A nanobody against a Phycisphaerae nucleotidyltransferase

The surface this nanobody covers on the Phycisphaerae nucleotidyltransferase combines strands and loops rich in aspartate with a helical stretch bearing aromatic and polar side chains. All structures and shifts in binding described here come from computational modelling, not measurement.

Target sequence: MVKQELTTRLRTAIEHSPYRPSIKSVAVFGSHLHGTAGPDSDIDVLIDFTPEATIGLLEFIEIQEQLTAALGRKVDLLTPQSLSKYFRNQVLHEAQPVYEA

Starting nanobody: QVQLVETGGGSVQAGDSLTLSCAASERTSNIRHVGWYRQVPGKEREPVAALYVRNGRSNYADSVEGRFTISRDNAKNTMYLRMSSLKPEDTAVYYCAALAREFPNLFQEYWGQGTQVTVSS

Predicted complex (target, then binder):
């Protein structure tokens, strides 16, 4: 219910993003998809870009702001590459897929 | 800067139980993920158990599932690894680790210094 609404909003936002051609996949991790968090809780979003993507800091922040606006909740965006191999594997294992190009 | 301190390591006999503790030095309401890793000399550090703080989900390495339990005491800012039915193969240095959101777009990894667990047959 809450999980389905959240994932639908996130997927729709990605599908309509001008950055969609650069986005390989999107997933949510460690978030309140279980109905245990309040409506103002931040959403941790894992985003993976295509090898061809040229996404700098400004574009990354813009994507995060677009997703925040679409969900009505603060999105904290990170990439798998920003994590050491030890945390990356654990985060990817936990993550709930939302979008795949 | 968050510091993680492991305690509770030591030498025990096969079949015994042991509980490791990991205390964080600061209030850490922004911790997203906590875990235990272990390392045997000559091998790479491997995951043992993980807990996602915000949703409460946990997972375990196949070799310890059913024997080890990760938990967290929110009031004490402390994470635990309860190890039961210990085997000589569980002998290793155990590290606690945490992933925290320090700022928007900044996730920081913290690691303890490790605690030795030795299991004699």
């Amino acid at each position: 219910m809450v999980k389905q609404e959240l994932t639908t909003r996130l997927r729709t936002a990605i599908e309509h993003s001008p950055y969609r051609p650069s986005i390989k996949s999107v997933a949510v991790f460690g978030s309140h998809l279980h109905g245990t968090a309040g409506p103002d809780s931040d959403i941790d979003v894992l985003i993976d870009f295509t090898p061809e993507a040229t996404i700098g800091l400004l574009e990354f922040i813009e994507i995060q702001e677009q997703l925040t606006a679409a969900l009505g909740r603060k999105v904290d965006l990170l990439t798998p590459q920003s994590l050491s191999k030890y945390f990356r594997n654990q985060v990817l294992h936990e993550a709930q897929p939302v979008y795949e190009a | 800067q968050v510091q993680l301190v492991e305690t509770g390591g030591g030498s025990v006999q096969a079949g015994d139980s042991l509980t490791l503790s990991c205390a964080a030095s600061e209030r850490t309401s922004n911790i997203r993920h906590v875990g235990w890793y272990r390392q045997v000399p000559g091998k790479e550090r491997e995951p043992v158990a993980a807990l996602y703080v915000r949703n409460g989900r946990s997972n375990y390495a196949d070799s310890v599932e059913g024997r080890f339990t990760i938990s967290r005491d929110n009031a004490k800012n402390t994470m635990y690894l309860r190890m039961s039915s210990l085997k000589p193969e569980d002998t290793a240095v155990y590290y606690c680790a945490a992933l925290a959101r320090e700022f928007p777009n900044l996730f920081q990894e913290y690691w303890g210094q490790g605690t030795q667990v030795t299991v004699s047959s």

Residues are numbered sequentially along each chain, without an antibody numbering scheme. Each mutant is built on and compared with the template, the best design up to that point.

With p.Phe107Tyr, in CDR3, the predicted verdict is an improved binder. Phenylalanine lies against the target's Asp44, Asp76 and Leu78. Tyrosine keeps the packing on Asp44 and Leu78 and adds a hydrogen bond to Asp44, so the hydroxyl probably suits a ring sitting beside a carboxylate. This mutant becomes the template.

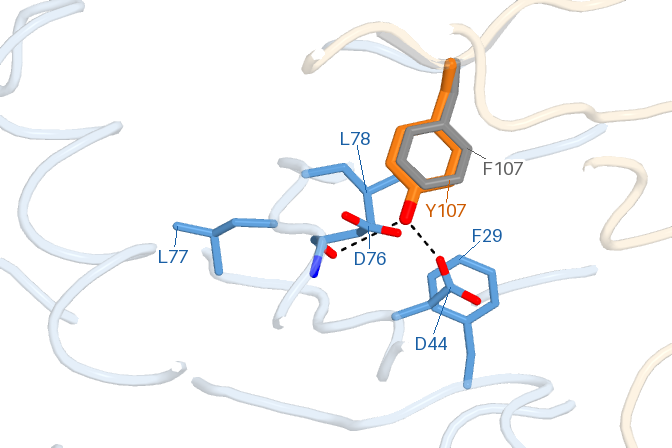
The p.Phe107Tyr site, with the old side chain gray, the new one orange and target residues, including Asp44, Asp76 and Leu78, blue. The close-ups each come from a single predicted structure, whose polar contacts are dashed; the discussion ignores those that don't recur across predictions.

In CDR2, p.Arg54Asn is predicted to destabilize the complex greatly. Arginine packs on the target's Asp40 and Asp42, hydrogen-bonds to the Asp42 backbone and forms a salt bridge with Asp44. The shorter, neutral asparagine makes no lasting contact, and the binder's neighboring Asn55 loses its hydrogen bond to target Glu94.

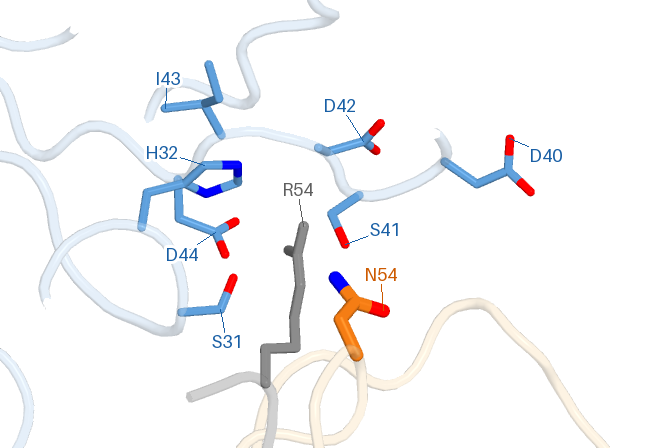
The p.Arg54Asn change with target Asp40, Asp42 and Asp44.

With p.Arg32Tyr, in CDR1, the binder is expected to grip far worse. This arginine forms salt bridges with the target's Asp44 and Asp76, which an uncharged ring cannot replace. The model finds no reliable placement for the mutant, so lost charge pairing is only a likely explanation.

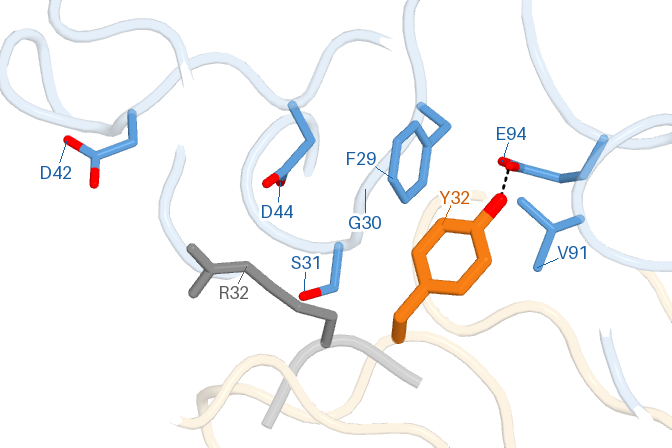
The p.Arg32Tyr change with target Phe29, Asp42 and Asp44.

Computed affinity after p.Tyr52Arg, in CDR2, stands far below the template's. Tyrosine packs against the target's Glu94 and hydrogen-bonds to the backbone of Gln90. Arginine could in principle pair with that glutamate, but no convincing complex emerges, suggesting that opposite charge is no substitute for the ring.

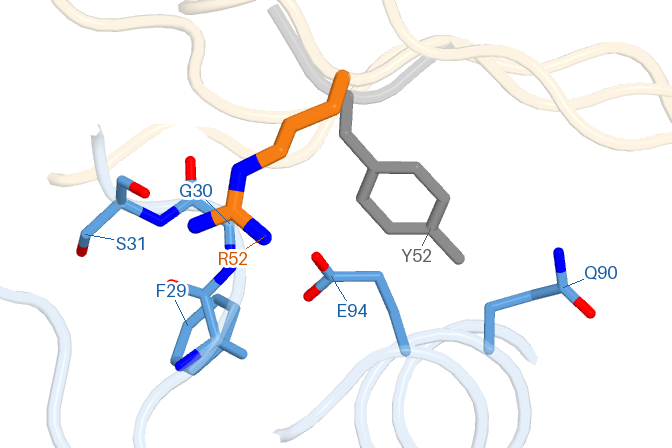
The p.Tyr52Arg mutant laid onto the template's pose, with target Phe29, Gln90 and Glu94.

At the same position, p.Tyr52Gln is predicted to hinder binding severely. Glutamine still touches target Glu94 but loses the bond to the Gln90 backbone. The binder's His33 gains a hydrogen bond to Glu94 as Asn55 loses its own, and Arg32 stops packing on target Asp44. A flexible amide seems to support the surrounding contacts less well than a rigid ring.

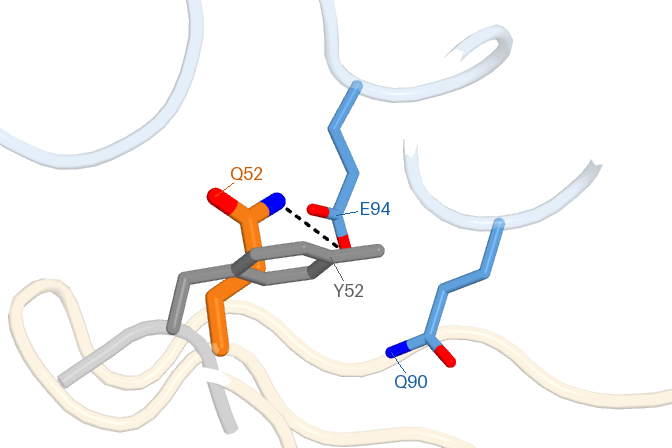
The p.Tyr52Gln change with target Gln90 and Glu94.

In the model, p.Tyr107Asp renders the binder much less potent. Tyrosine's packing on target Leu78 and hydrogen bond to Asp44 give way to an uncertain pose. Aspartate removes the ring and would put negative charge near the target's Asp44 and Asp76, and either could be responsible.

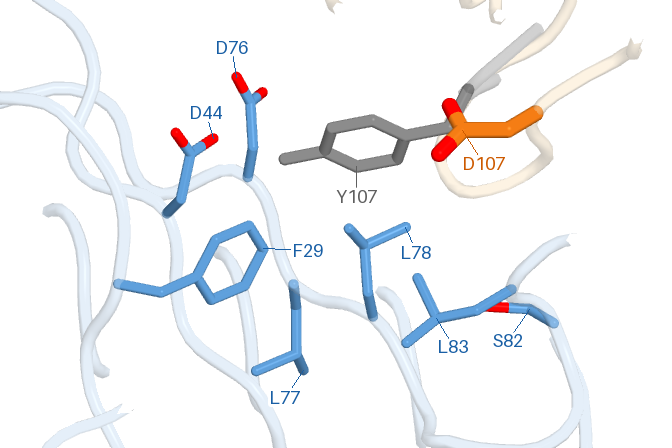
The p.Tyr107Asp change with target Asp44, Asp76 and Leu78.

For p.Arg54Tyr, the predicted verdict is a badly impaired binder. No dependable pose is found. Tyrosine is large and can donate a hydrogen bond, but it cannot reproduce arginine's salt bridge to target Asp44, so bulk and polarity appear insufficient here.

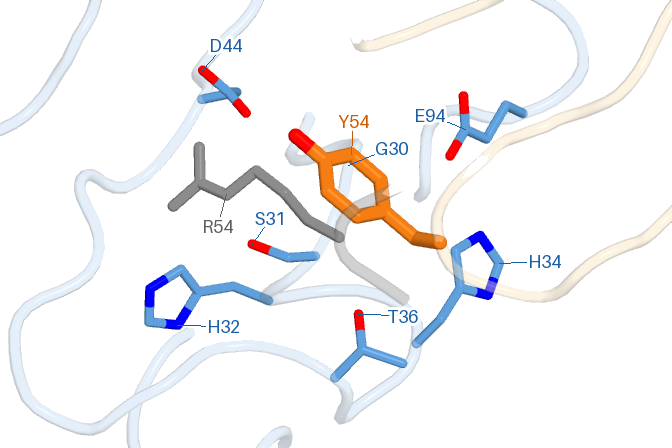
The p.Arg54Tyr change with target Ser31, His32 and Asp44.

In CDR3, p.Leu99Tyr is computed to destabilize the complex sharply. Leucine rests on a hydrophobic patch formed by the target's Leu83 and Phe87. The mutant cannot be placed with confidence, perhaps because a larger ring with a polar tip fits this patch poorly.

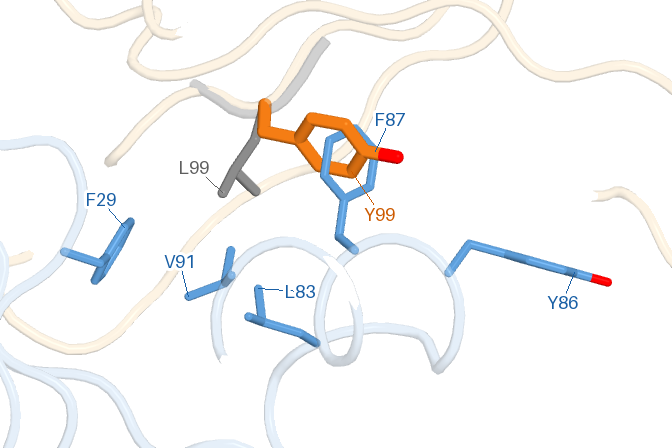
The p.Leu99Tyr mutant laid onto the template's pose, with target Leu83, Tyr86 and Phe87.

With p.Leu99Ile, the modelled grip is far weaker. Isoleucine matches leucine in size and hydrophobicity but branches closer to the backbone, and the complex is again poorly defined. Packing on target Leu83 and Phe87 may depend on exact shape, though there are no new contacts to confirm this.

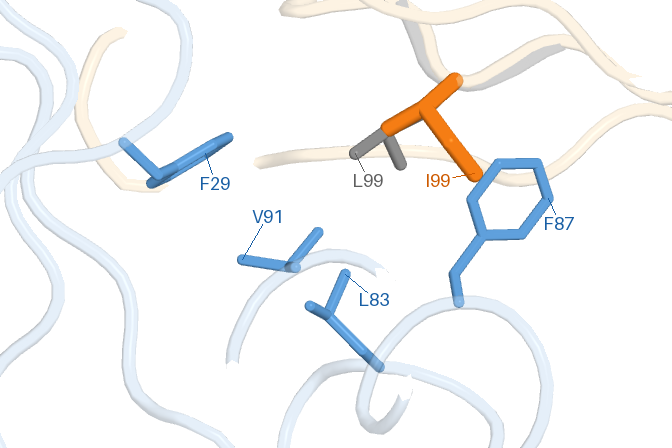
The p.Leu99Ile mutant laid onto the template's pose, with target Leu83, Phe87 and Val91.

Predicted affinity after p.Arg54Ile falls well below that of the template. Isoleucine settles against the target's Ser31 and Thr36, giving up arginine's contacts with Asp40, Asp42 and Asp44, and the binder's Asn55 again lets go of target Glu94. The new packing is apparently poor compensation for the salt bridge and backbone hydrogen bond.

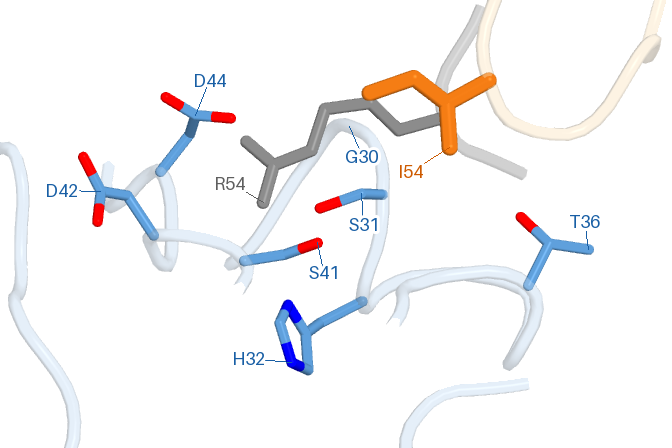
The p.Arg54Ile change with target Ser31, Thr36, Asp42 and Asp44.

The change p.Arg32Lys is expected to hinder binding greatly. Lysine keeps the salt bridge to target Asp76 but not to Asp44. The binder's Arg54 also loses Asp44, while Tyr52 and Asn55 lose their hydrogen bonds to target Gln90 and Glu94. New packing by Asn55 on target Ser31 and Asn105 on target Phe60 does not make up for this. Arginine's broad guanidinium probably spans the aspartates in a way that lysine's compact amine cannot.

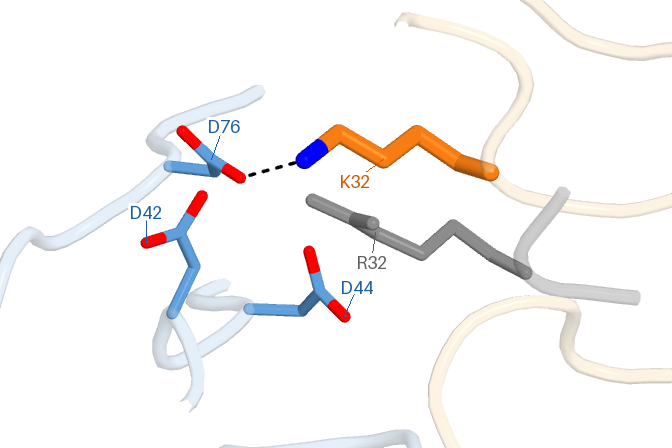
The p.Arg32Lys change with target Asp42, Asp44 and Asp76.

By prediction, p.Leu99Lys makes the binder far less potent. Leucine's contacts with target Leu83 and Phe87 are replaced by no credible binding arrangement. Lysine has a different shape and would bring a charge onto a greasy patch, where shedding water is costly.

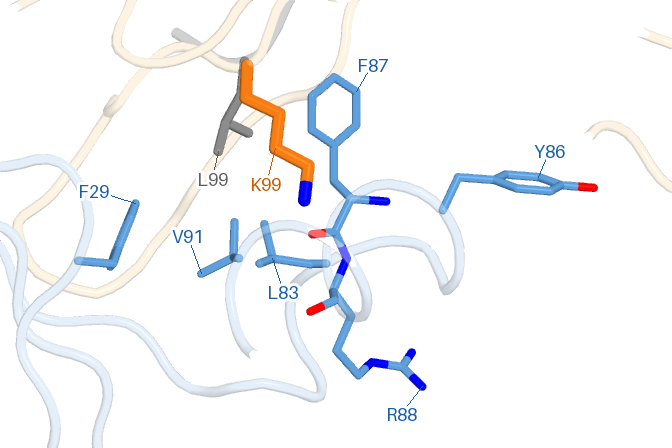
The p.Leu99Lys mutant laid onto the template's pose, with target Leu83, Phe87 and Arg88.

For p.Arg32Asn, the computed verdict is a heavily impaired binder. The model cannot settle on a pose. Asparagine has neither the reach nor the charge with which arginine engages target Asp44 and Asp76, consistent with a need for the guanidinium itself.

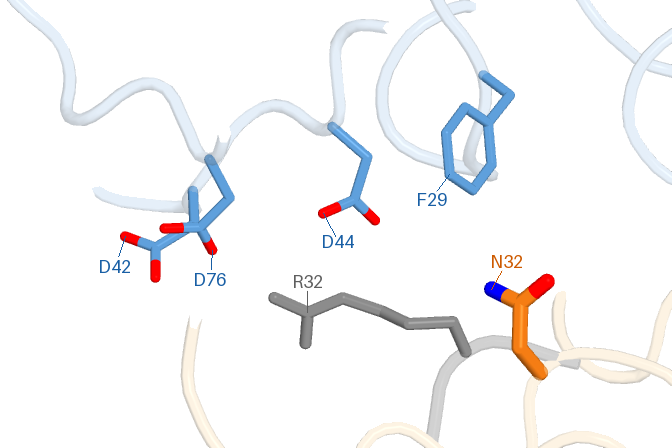
The p.Arg32Asn change with target Asp42, Asp44 and Asp76.

The change p.Tyr52Phe is predicted to stabilize the complex. Removing the hydroxyl costs the hydrogen bond to the target's Gln90 backbone, but the ring now packs on Phe29, Gly30, Gln90 and Val91 as well as Glu94. Together with the arginine and glutamine results, this suggests that the site values aromatic packing above polar bonding. This mutant, which retains Tyr107, becomes the template.

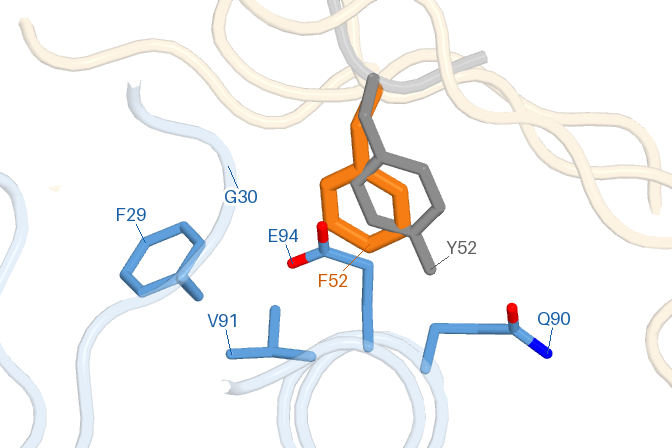
The p.Tyr52Phe change with target Phe29, Gly30, Gln90, Val91 and Glu94.

With p.Leu99Asn, the binder is predicted to hold the target much more weakly. Asparagine is roughly leucine's shape, but its polar amide is a poor partner for target Leu83 and Phe87, and no trustworthy pose results. The position seems to need both leucine's shape and its hydrophobicity.

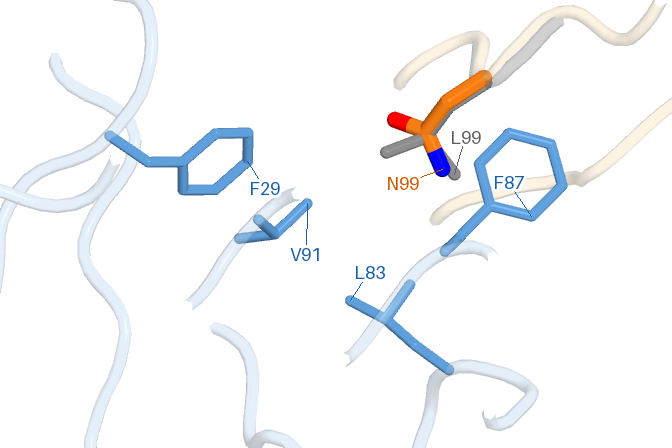
The p.Leu99Asn mutant laid onto the template's pose, with target Phe29, Leu83 and Phe87.

Modelled affinity after p.Arg54Pro lies far below the template's. Proline only grazes the target's His34, abandoning Asp42 and Asp44. The binder's Arg32 loses its salt bridge to target Asp76 and its packing on Asp44, and Phe52 leaves target Phe29. Meanwhile, binder His33 and Ala50 gain packing around target Gln90. Besides removing the charge, proline may constrain CDR2 and shift how the nanobody sits.

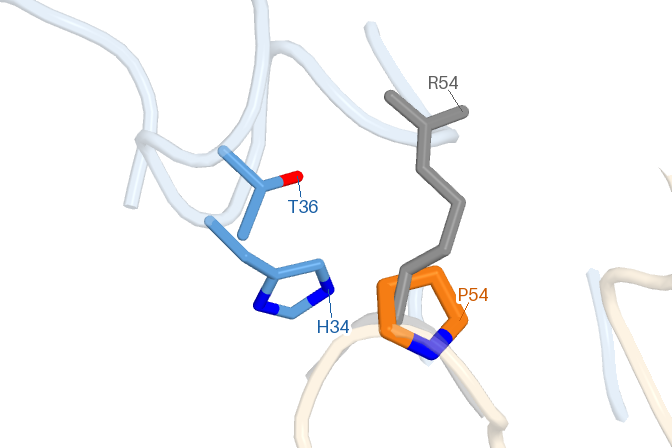
The p.Arg54Pro change, with the template laid onto the mutant's pose and target His34 and Thr36 drawn.

In CDR1, p.His33Ile is predicted to help binding. Both side chains pack on the target's Phe87. Elsewhere, the binder's Ala50 gains contact with target Gln90 and Tyr107 with Asp76, while Phe52 loses Val91. A nonpolar side chain may suit Phe87 better, but the contacts do not clearly explain the gain. This change is kept.

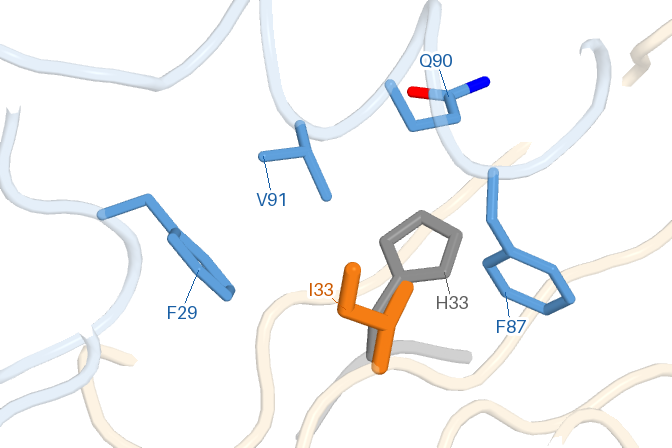
The p.His33Ile change with target Phe29, Phe87, Gln90 and Val91.

The best design overall is p.His33Ile + p.Tyr52Phe + p.Phe107Tyr. It has a confidently modelled interface and is predicted to bind far better than the starting nanobody.

Final nanobody: QVQLVETGGGSVQAGDSLTLSCAASERTSNIRIVGWYRQVPGKEREPVAALFVRNGRSNYADSVEGRFTISRDNAKNTMYLRMSSLKPEDTAVYYCAALAREFPNLYQEYWGQGTQVTVSS

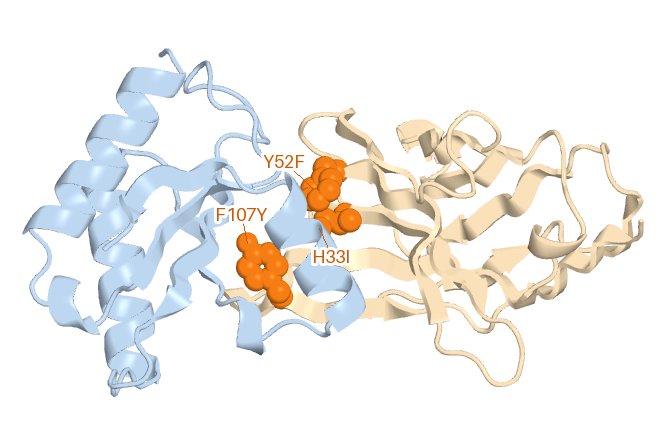
The whole final complex, with the target pale blue, the binder pale orange and the side chains that differ from the start as orange spheres.

On this target, the predictions favor arginine facing the aspartates and closely fitted nonpolar side chains alongside. The binder's Arg32 pairs with target Asp44 and Asp76, and Arg54 engages Asp44 and the loop around Asp42. Position 107 does best with tyrosine, which packs on target Leu78 while hydrogen-bonding to Asp44. Position 52 prefers phenylalanine against target Phe29 and Gln90, position 99 leucine against Leu83 and Phe87, and position 33 isoleucine over histidine against Phe87. The framework's Tyr37, Arg45 and Trp111 cover target Tyr86, and binder Arg57, Arg101 and Glu109 add polar contacts, though none of these was varied.

The predictions argue against aspartate at 107, arginine or glutamine at 52, and every replacement tried at 32, 54 and 99, including swaps as conservative as lysine for Arg32 and isoleucine for Leu99.